# Side-chain swaps in a nanobody against a Saccharomonospora AraC-type domain

Target, from a Saccharomonospora protein containing an AraC-type arabinose-binding/dimerisation domain: MSRGPHRELLVLDAGESRDYEPDAWAGLLVVVATGELELETVHGQRQRFAHGSVLTLAGLPLRALRASAPTTLITVGLR

Starting nanobody (VHH, 118 residues): EVQLQESGGGLVQAGGSLRLSCAASGSTSRILVMGWYRQAPGKQREVVAVITRDGSEFYVDSVKGRFTISRDNAKNTVYLQMNSLKPEDTAVYYCNVLLRGPLPRHEWGKGTLVTVSS

The predicted pose of the binder on its target:
Amino acid sequence: MSRGPHRELLVLDAGESRDYEPDAWAGLLVVVATGELELETVHGQRQRFAHGSVLTLAGLPLRALRASAPTTLITVGLR
Amino acid sequence: EVQLQESGGGLVQAGGSLRLSCAASGSTSRILVMGWYRQAPGKQREVVAVITRDGSEFYVDSVKGRFTISRDNAKNTVYLQMNSLKPEDTAVYYCNVLLRGPLPRHEWGKGTLVTVSS
């Protein structure tokens, strides 16, 4: 019996910032479907990932996720 | 650093099949995600399919049901089986890996041309 991956949408408004919660991202593939995701490390380094980027976010030394423009992420995991 | 070697591109008639391979070498323990992107002439590069170390897969909608990604962890190799090819699939296909680090980083292969004739 096969089971397909579970997909969810996460929407970030322009200017939205979210604190990084490491356990929220465990086991997930993250696709930037629209917009641009910015990651900020605990040391203040920032990196932007444009639409079409595919990431995993678990276990990173991040402080925050940010969006400068309206951004949609697809998260993919097994149920 | 990780080096990527693609193979399997070529010319095929519409309805045909091709299988792409990409072998990774170097610091392969850092690889989190492997996969394929493509770029058609005059268009932006887009994701086609990716697979995580634990086997989670993602496909762009235009290839679902026709393309299958798979991974041989022992060989650090990712494959893309492309069936029912259409002229619209014509592009340079790039192997890509996402590498572990304080910030994740993508590394790209040189690309392999796939041409689908009508």

The site is a largely hydrophobic surface of target strands and adjoining loops. At the outset, the binder's CDR2 lies over target Leu29, Val31 and Val54, while CDR3 reaches target Leu39, Thr41, Gln47, Phe49, Leu55 and Leu60. Numbering runs sequentially along each chain and follows no antibody scheme.

All structures and outcomes here are computed predictions, untested by experiment. Each candidate carries one or more swaps in the binder and is compared with the template, the best design up to that point.

## CDR2 near target Arg7

Y59D on the binder puts predicted binding up relative to the starting template. Tyr59 in CDR2 only grazes target Arg7, whereas Asp59 forms a salt bridge and a backbone hydrogen bond with it. Pairing a carboxylate with the positively charged arginine is the likely benefit. The swap is carried forward.

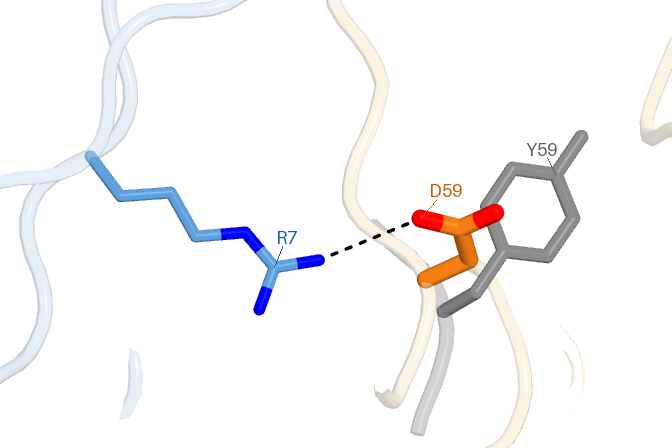
Y59D beside target Arg7, with the old side chain in gray, the new one in orange and the target in blue. Only one of the repeated predictions is pictured each time, with dashes for its possible hydrogen bonds; the description keeps to bonds found in a majority of the models.

## CDR3 around target Leu39 and Phe49

G101V+P104R greatly weakens predicted binding, and the candidate cannot be placed reliably on the target. In the template, Gly101 just brushes target Leu60, while Pro104 nestles against target Leu39, Phe49 and Leu60. Arginine would bring a charge into this oily patch, and valine would restrict a flexible point in the loop. Either could be responsible, and the template stands.

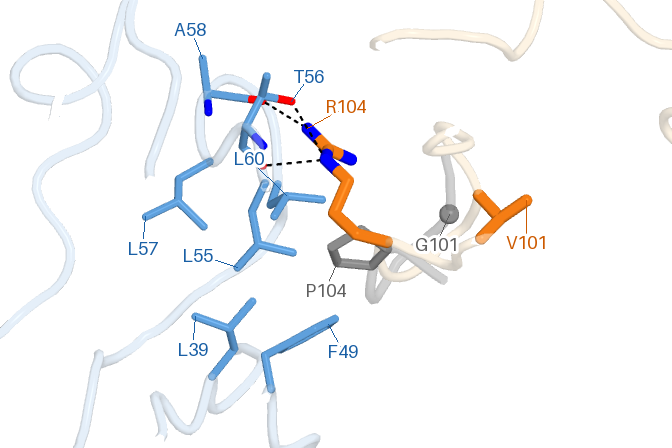
P104R and G101V, with target residues including Leu39, Phe49, Leu55 and Leu60.

It seems that L98V+P102I+L103T, placed in the template, is highly unfavorable to predicted binding. No dependable complex emerges. Binder Leu98 ordinarily rests on target Leu55, Pro102 skims the loop around target Pro61, and Leu103 lies across target Leu39, Thr41, Gln45 and Gln47. Shortening both leucines and removing a proline may cost both reach and loop shape, but the effects cannot be separated.

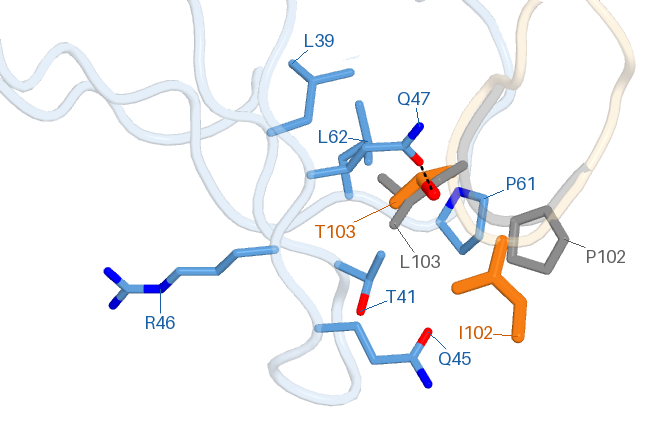
L103T and P102I, with target residues including Leu39, Thr41, Gln47 and Pro61.

For F58S+L103A, the computed result is a large loss relative to the template. The binder's position on the target becomes uncertain. Phe58 in CDR2 covers target Arg7, Val31, Ile74 and Val76, and serine offers little in place of that ring. Alanine likewise removes most of binder Leu103, so the loss plausibly reflects missing nonpolar surface in one or both loops.

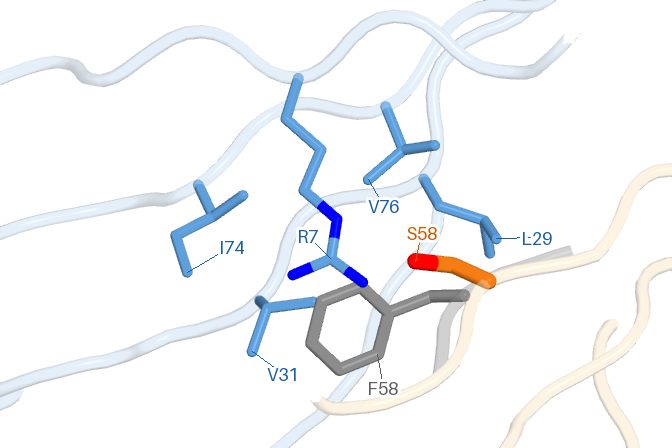
F58S laid onto the template's pose, with target Arg7, Leu29, Val31, Ile74 and Val76.

L103R on the binder sends predicted binding far down against the template. This single swap is enough to leave the binding mode unresolved. Arginine has the length to span the surface that Leu103 covers, but its bulky, charged tip is probably hard to accommodate beside target Leu39.

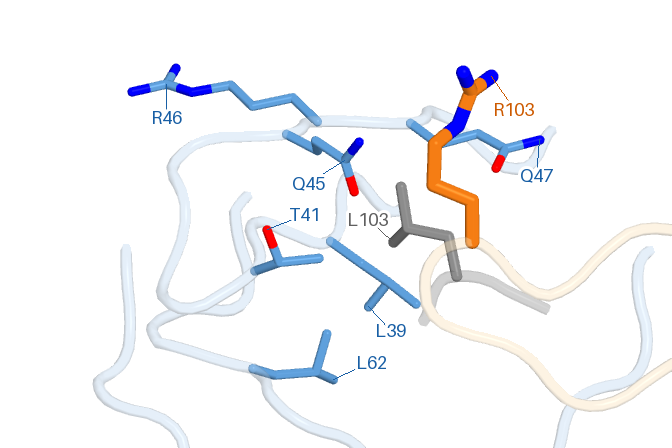
L103R laid onto the template's pose, with target residues including Leu39, Thr41, Gln45 and Gln47.

L103F sharply weakens predicted binding. Again no trustworthy arrangement is found, although phenylalanine is hydrophobic like the leucine it replaces. Shape therefore appears to matter too: a broad, rigid ring may not fit among target Leu39, Thr41 and Gln47. The template keeps Leu103.

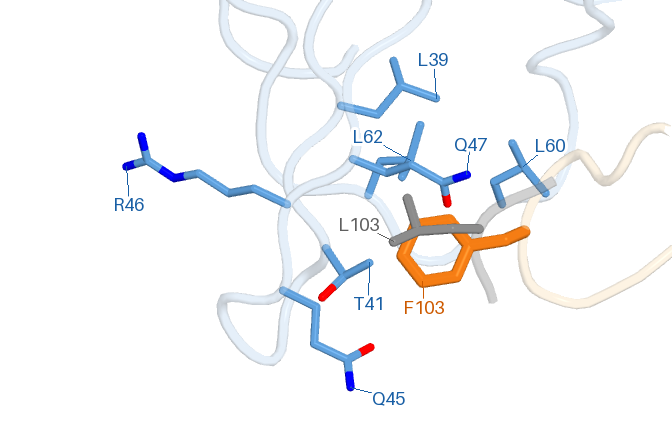
L103F, with target residues including Leu39, Thr41, Gln47 and Leu60.

P102E+H106Y appears favorable to predicted binding when placed in the template. Glu102 settles against target Pro61, which the proline only skimmed. Tyr106 preserves the histidine's contact with target Phe49 and its hydrogen bond to the backbone of target Val54, and now also leans on Val54. Elsewhere, binder Pro104 gains contact with target Leu55 and binder Ser56 loses it with target Leu78.

The larger ring may cover this hydrophobic strand more fully, though the credit belongs to the pair. Both swaps enter the template.

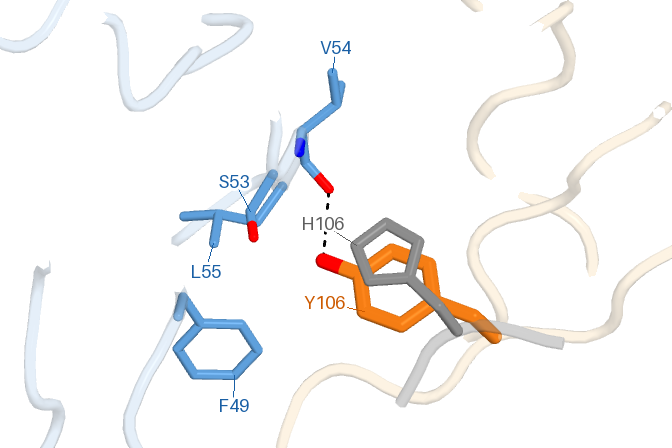
H106Y, with target Phe49, Ser53, Val54 and Leu55.

## CDR2 and CDR3 across the target strands

For F58Y+Y106H, the modelled result is a loss relative to the template. Tyr58 holds on to target Val31 but gives up target Arg7, Ile74 and Val76, perhaps because its hydroxyl suits this nonpolar spot poorly. His106 keeps the backbone hydrogen bond but no longer leans on target Val54, and binder Pro104 parts from target Leu55.

Some contacts are gained, including a hydrogen bond from binder Tyr37 to the target Val54 backbone, but they apparently do not compensate. Neither swap is kept.

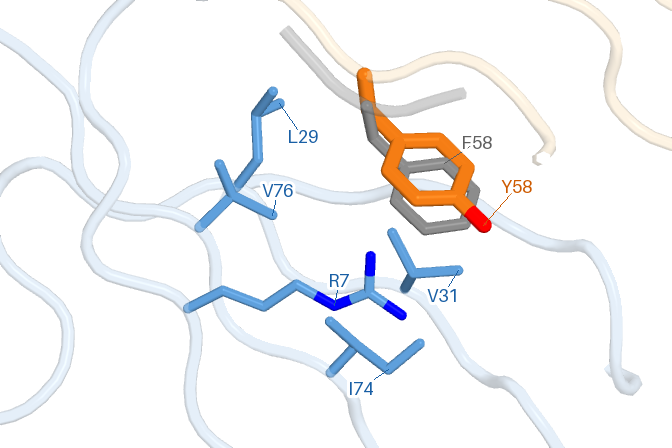
F58Y, with target Arg7, Leu29, Val31, Ile74 and Val76.

S56R+F58D on the binder takes predicted binding well below that of the template. The candidate has no well-defined placement. Ser56 has only a glancing contact with target Leu78 to lose, while Phe58 covers a hydrophobic patch. Aspartate might seem a good partner for nearby target Arg7, but it would also put a charge against target Val31 and Ile74. That is a plausible cause, though the new binder arginine may contribute.

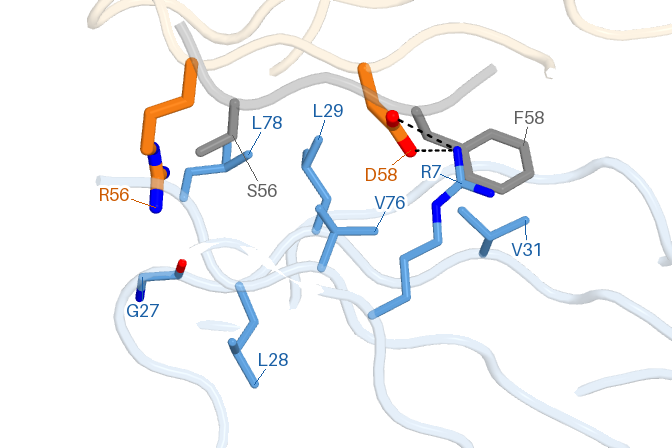
F58D and S56R, with target residues including Arg7, Val31, Val76 and Leu78.

E57W+D59S has essentially no effect on predicted binding. Glu57 lies at the fringe of target Leu29 and Val76, and the larger Trp57 reaches target Pro5. Ser59 retains the backbone hydrogen bond to target Arg7 but cannot form the salt bridge. New packing may offset the lost charge pair, or both changes may be minor. The template keeps Glu57 and Asp59.

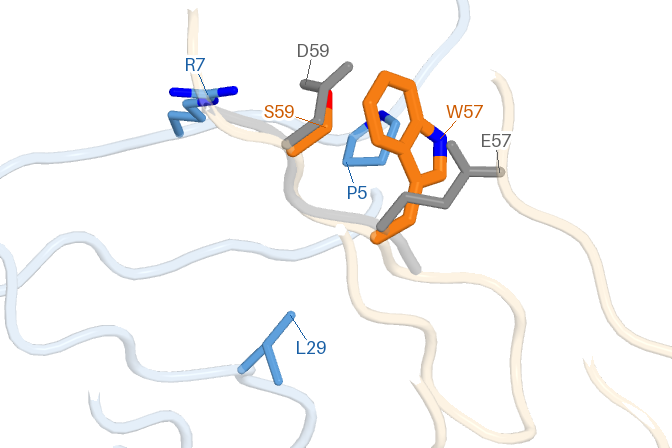
E57W and D59S, with target Pro5, Arg7 and Leu29.

It seems that E57T+F58Y+Y106H is unfavorable to predicted binding in the template. Thr57 stays peripheral, just brushing target Val76. Tyr58 meets target Arg7 and Val31 but again misses Ile74 and Val76, and His106 again loses the packing against target Val54. Binder Ser56 regains target Leu78. The repeated loss points to the swaps at 58 and 106 without distinguishing between them.

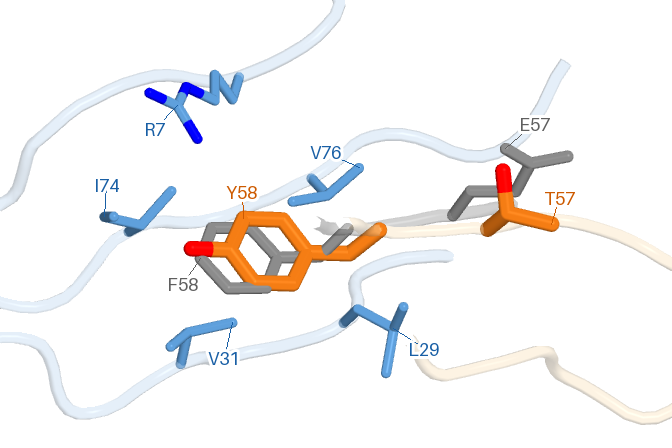
F58Y and E57T, with target Arg7, Leu29, Val31, Ile74 and Val76.

Computed binding for D59Y+E102R+Y106N shows a large loss relative to the template. No credible complex is obtained. The swaps remove the carboxylate paired with target Arg7, reverse the charge beside target Pro61 and take away the ring that covers target Phe49 and Val54. Any of these could contribute, and none is carried forward.

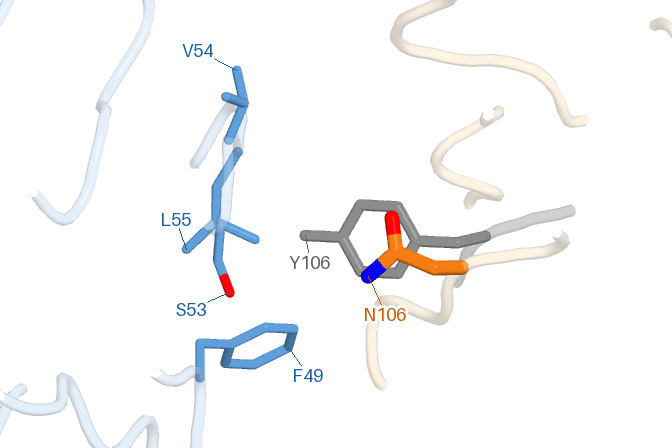
Y106N, with target Phe49, Ser53, Val54 and Leu55.

D54G+E57T+L103M on the binder brings predicted binding up relative to the template. Met103 keeps the leucine's contacts with target Leu39, Thr41 and Gln47 and extends to target Phe49. Its slender, flexible chain may follow this surface more closely.

In CDR2, Asp54 has no lasting target contact, while Gly54 lightly meets target Arg79, and Thr57 remains marginal. Binder Ser56 now rests on target Leu78 and hydrogen-bonds to the Arg79 backbone, possibly because glycine lets the loop adjust. Contacts from binder Val33 to target Leu29 and from binder Phe58 to target Val76 are lost. All three swaps join the template, with their individual shares unresolved here.

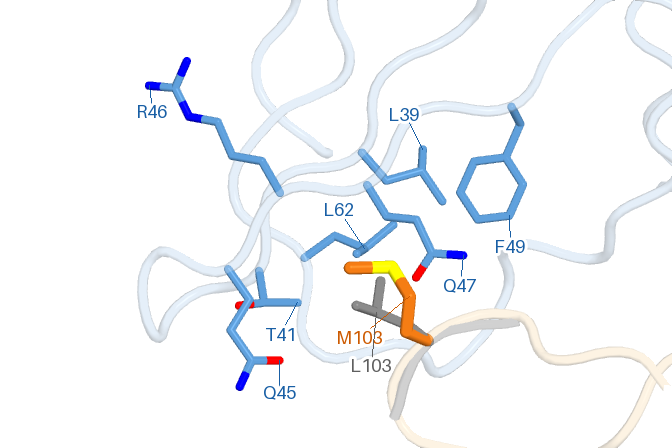
L103M, with target residues including Leu39, Thr41, Gln47 and Phe49.

Y106T greatly weakens predicted binding. Tyr106 lies against target Phe49 and hydrogen-bonds to the target Val54 backbone, whereas Thr106 makes no persistent contact. Threonine has a hydroxyl too, but is presumably too short to do either job. A new contact between binder Met103 and target Arg46 does not rescue the candidate, and Tyr106 stays.

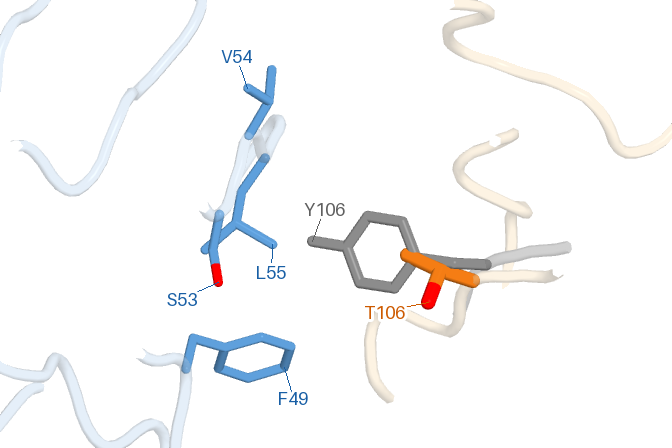
Y106T, with target Phe49, Ser53, Val54 and Leu55.

## CDR2 near target Val54 and Leu78

V50I, placed in the template, seems highly unfavorable to predicted binding. Binder Val50 sits against target Val54, and isoleucine keeps that contact while adding target Leu29. However, the hydrogen bond from binder Ser56 to the target Arg79 backbone disappears. The extra methylene may disturb how CDR2 seats, although the contacts hardly explain so large a loss.

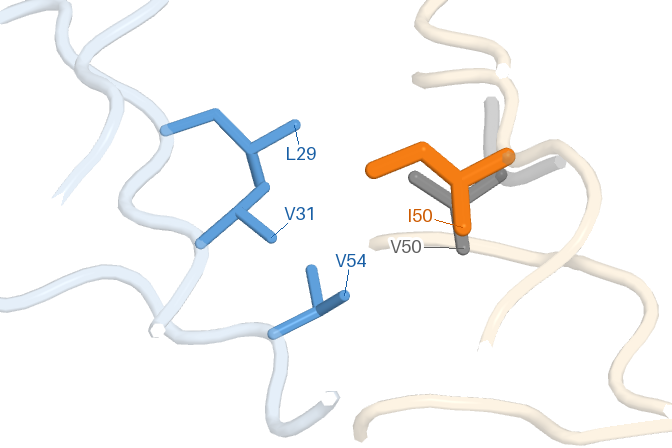
V50I, with target Leu29, Val31 and Val54.

For V50Y, the computed result is a large loss relative to the template. Tyr50 still meets target Val54, and binder Val33 and Phe58 regain target Leu29 and Val76, respectively. These contacts do not account for the outcome. Since both larger residues fare badly, position 50 probably has little spare room, and the template retains valine.

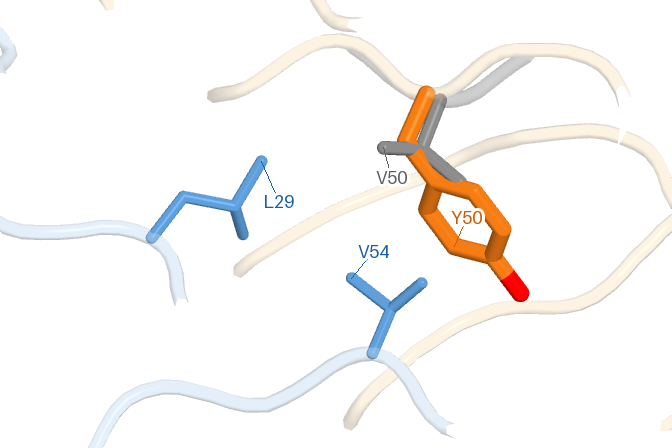
V50Y, with target Leu29 and Val54.

T52I on the binder puts predicted binding down against the template. Thr52 rests on target Leu78, but Ile52, although more hydrophobic, finds no stable partner. Binder Ser56 also loses its hydrogen bond to the target Arg79 backbone. The smaller size or the hydroxyl of threonine may help hold this CDR2 turn in place, and it is retained.

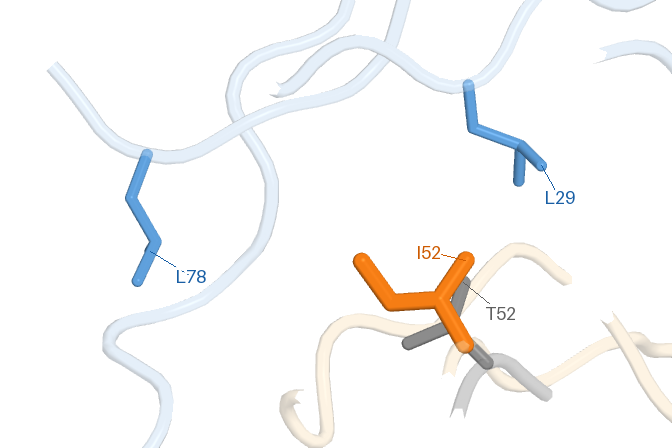
T52I, with target Leu29 and Leu78.

## The CDR3 tip near target Thr41 and Gln47

M103L weakens predicted binding. The restored leucine keeps contact with target Thr41 but loses Leu39, Gln47 and Phe49, and the distant hydrogen bond from binder Ser56 to target Arg79 goes too. This reversion isolates position 103 and shows that methionine contributes in the present template, probably through its reach and flexibility. Met103 stays.

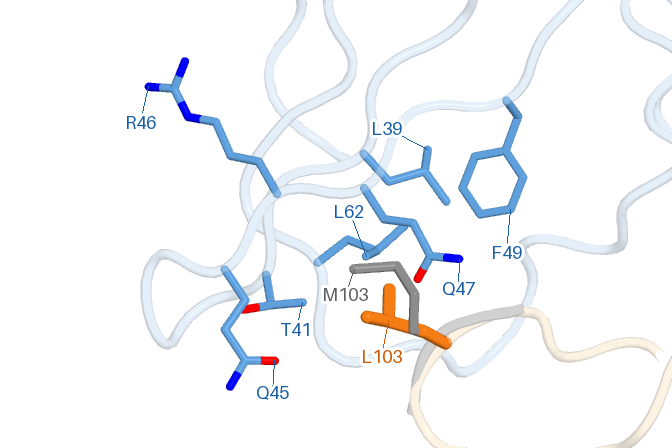
M103L, with target residues including Leu39, Thr41, Gln47 and Phe49.

It seems that S56E+M103V is very unfavorable to predicted binding in the template. Glu56 still touches target Leu78 but lacks the serine's hydrogen bond to the Arg79 backbone. The short Val103 retains only target Gln47, and a salt bridge between binder framework Asp61 and target Arg7 is also lost. With contacts lost in both loops, neither swap can be blamed alone, and neither is kept.

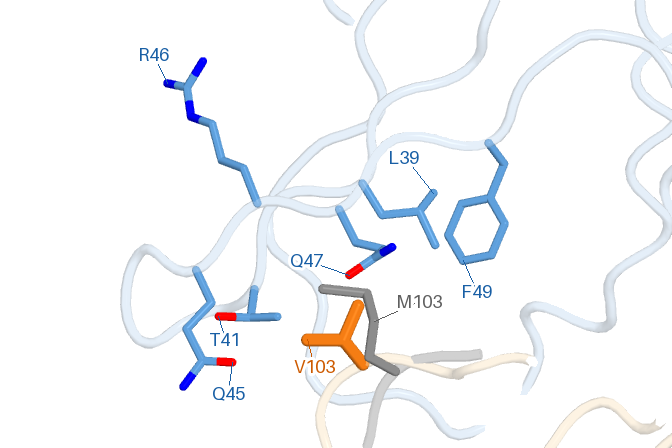
M103V, with target residues including Leu39, Thr41, Gln47 and Phe49.

## The assembled interface

The best design overall carries D54G+E57T+Y59D+P102E+L103M+H106Y. It is predicted to bind far better than the starting nanobody, with a confidently modelled interface.

Final sequence: EVQLQESGGGLVQAGGSLRLSCAASGSTSRILVMGWYRQAPGKQREVVAVITRGGSTFDVDSVKGRFTISRDNAKNTVYLQMNSLKPEDTAVYYCNVLLRGEMPRYEWGKGTLVTVSS

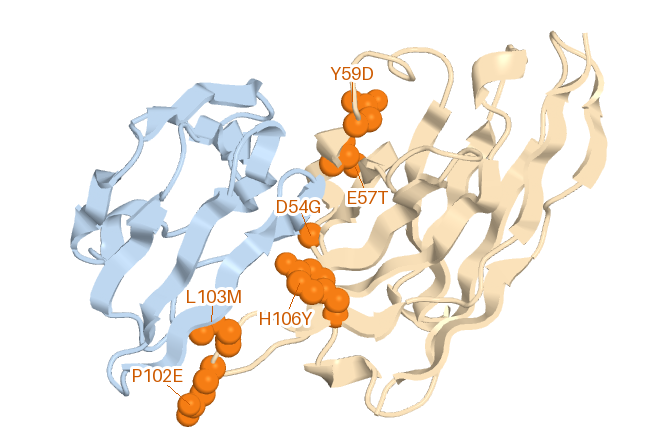
The whole final complex, with the target in pale blue, the binder in pale orange and the side chains that differ from the start as orange spheres.

## What the target asks of a binder

In CDR3, the predictions favor a flexible, unbranched hydrophobic chain at 103, where methionine spans target Leu39, Thr41, Gln47 and Phe49. They favor a ring at 106 that both covers target Phe49 and hydrogen-bonds to the target Val54 backbone, with tyrosine in the best designs. Binder Leu98 and Pro104 complete the packing around target Leu55, and Glu102 meets target Pro61, although none of these is varied alone.

In CDR2, the predictions favor compact residues at 50 and 52, valine and threonine, against target Val54 and Leu78. Binder Phe58 supplies a nonpolar ring over target Val31 and Ile74, and every candidate that replaces it fares worse, always alongside other swaps. Binder Ser56 and the Gly55 backbone hydrogen-bond to target Arg79. Aspartate at 59 is preferred to tyrosine and joins binder Asp61 in pairing with target Arg7, though serine is tolerated alongside Trp57.

The predictions argue against arginine or phenylalanine at 103, a short side chain at 106, and extra bulk at 50 or 52. With less certainty, they also disfavor shortening 103 or placing a charge at 58 or 104. On this surface, fit appears to matter more than added hydrophobicity or additional contacts.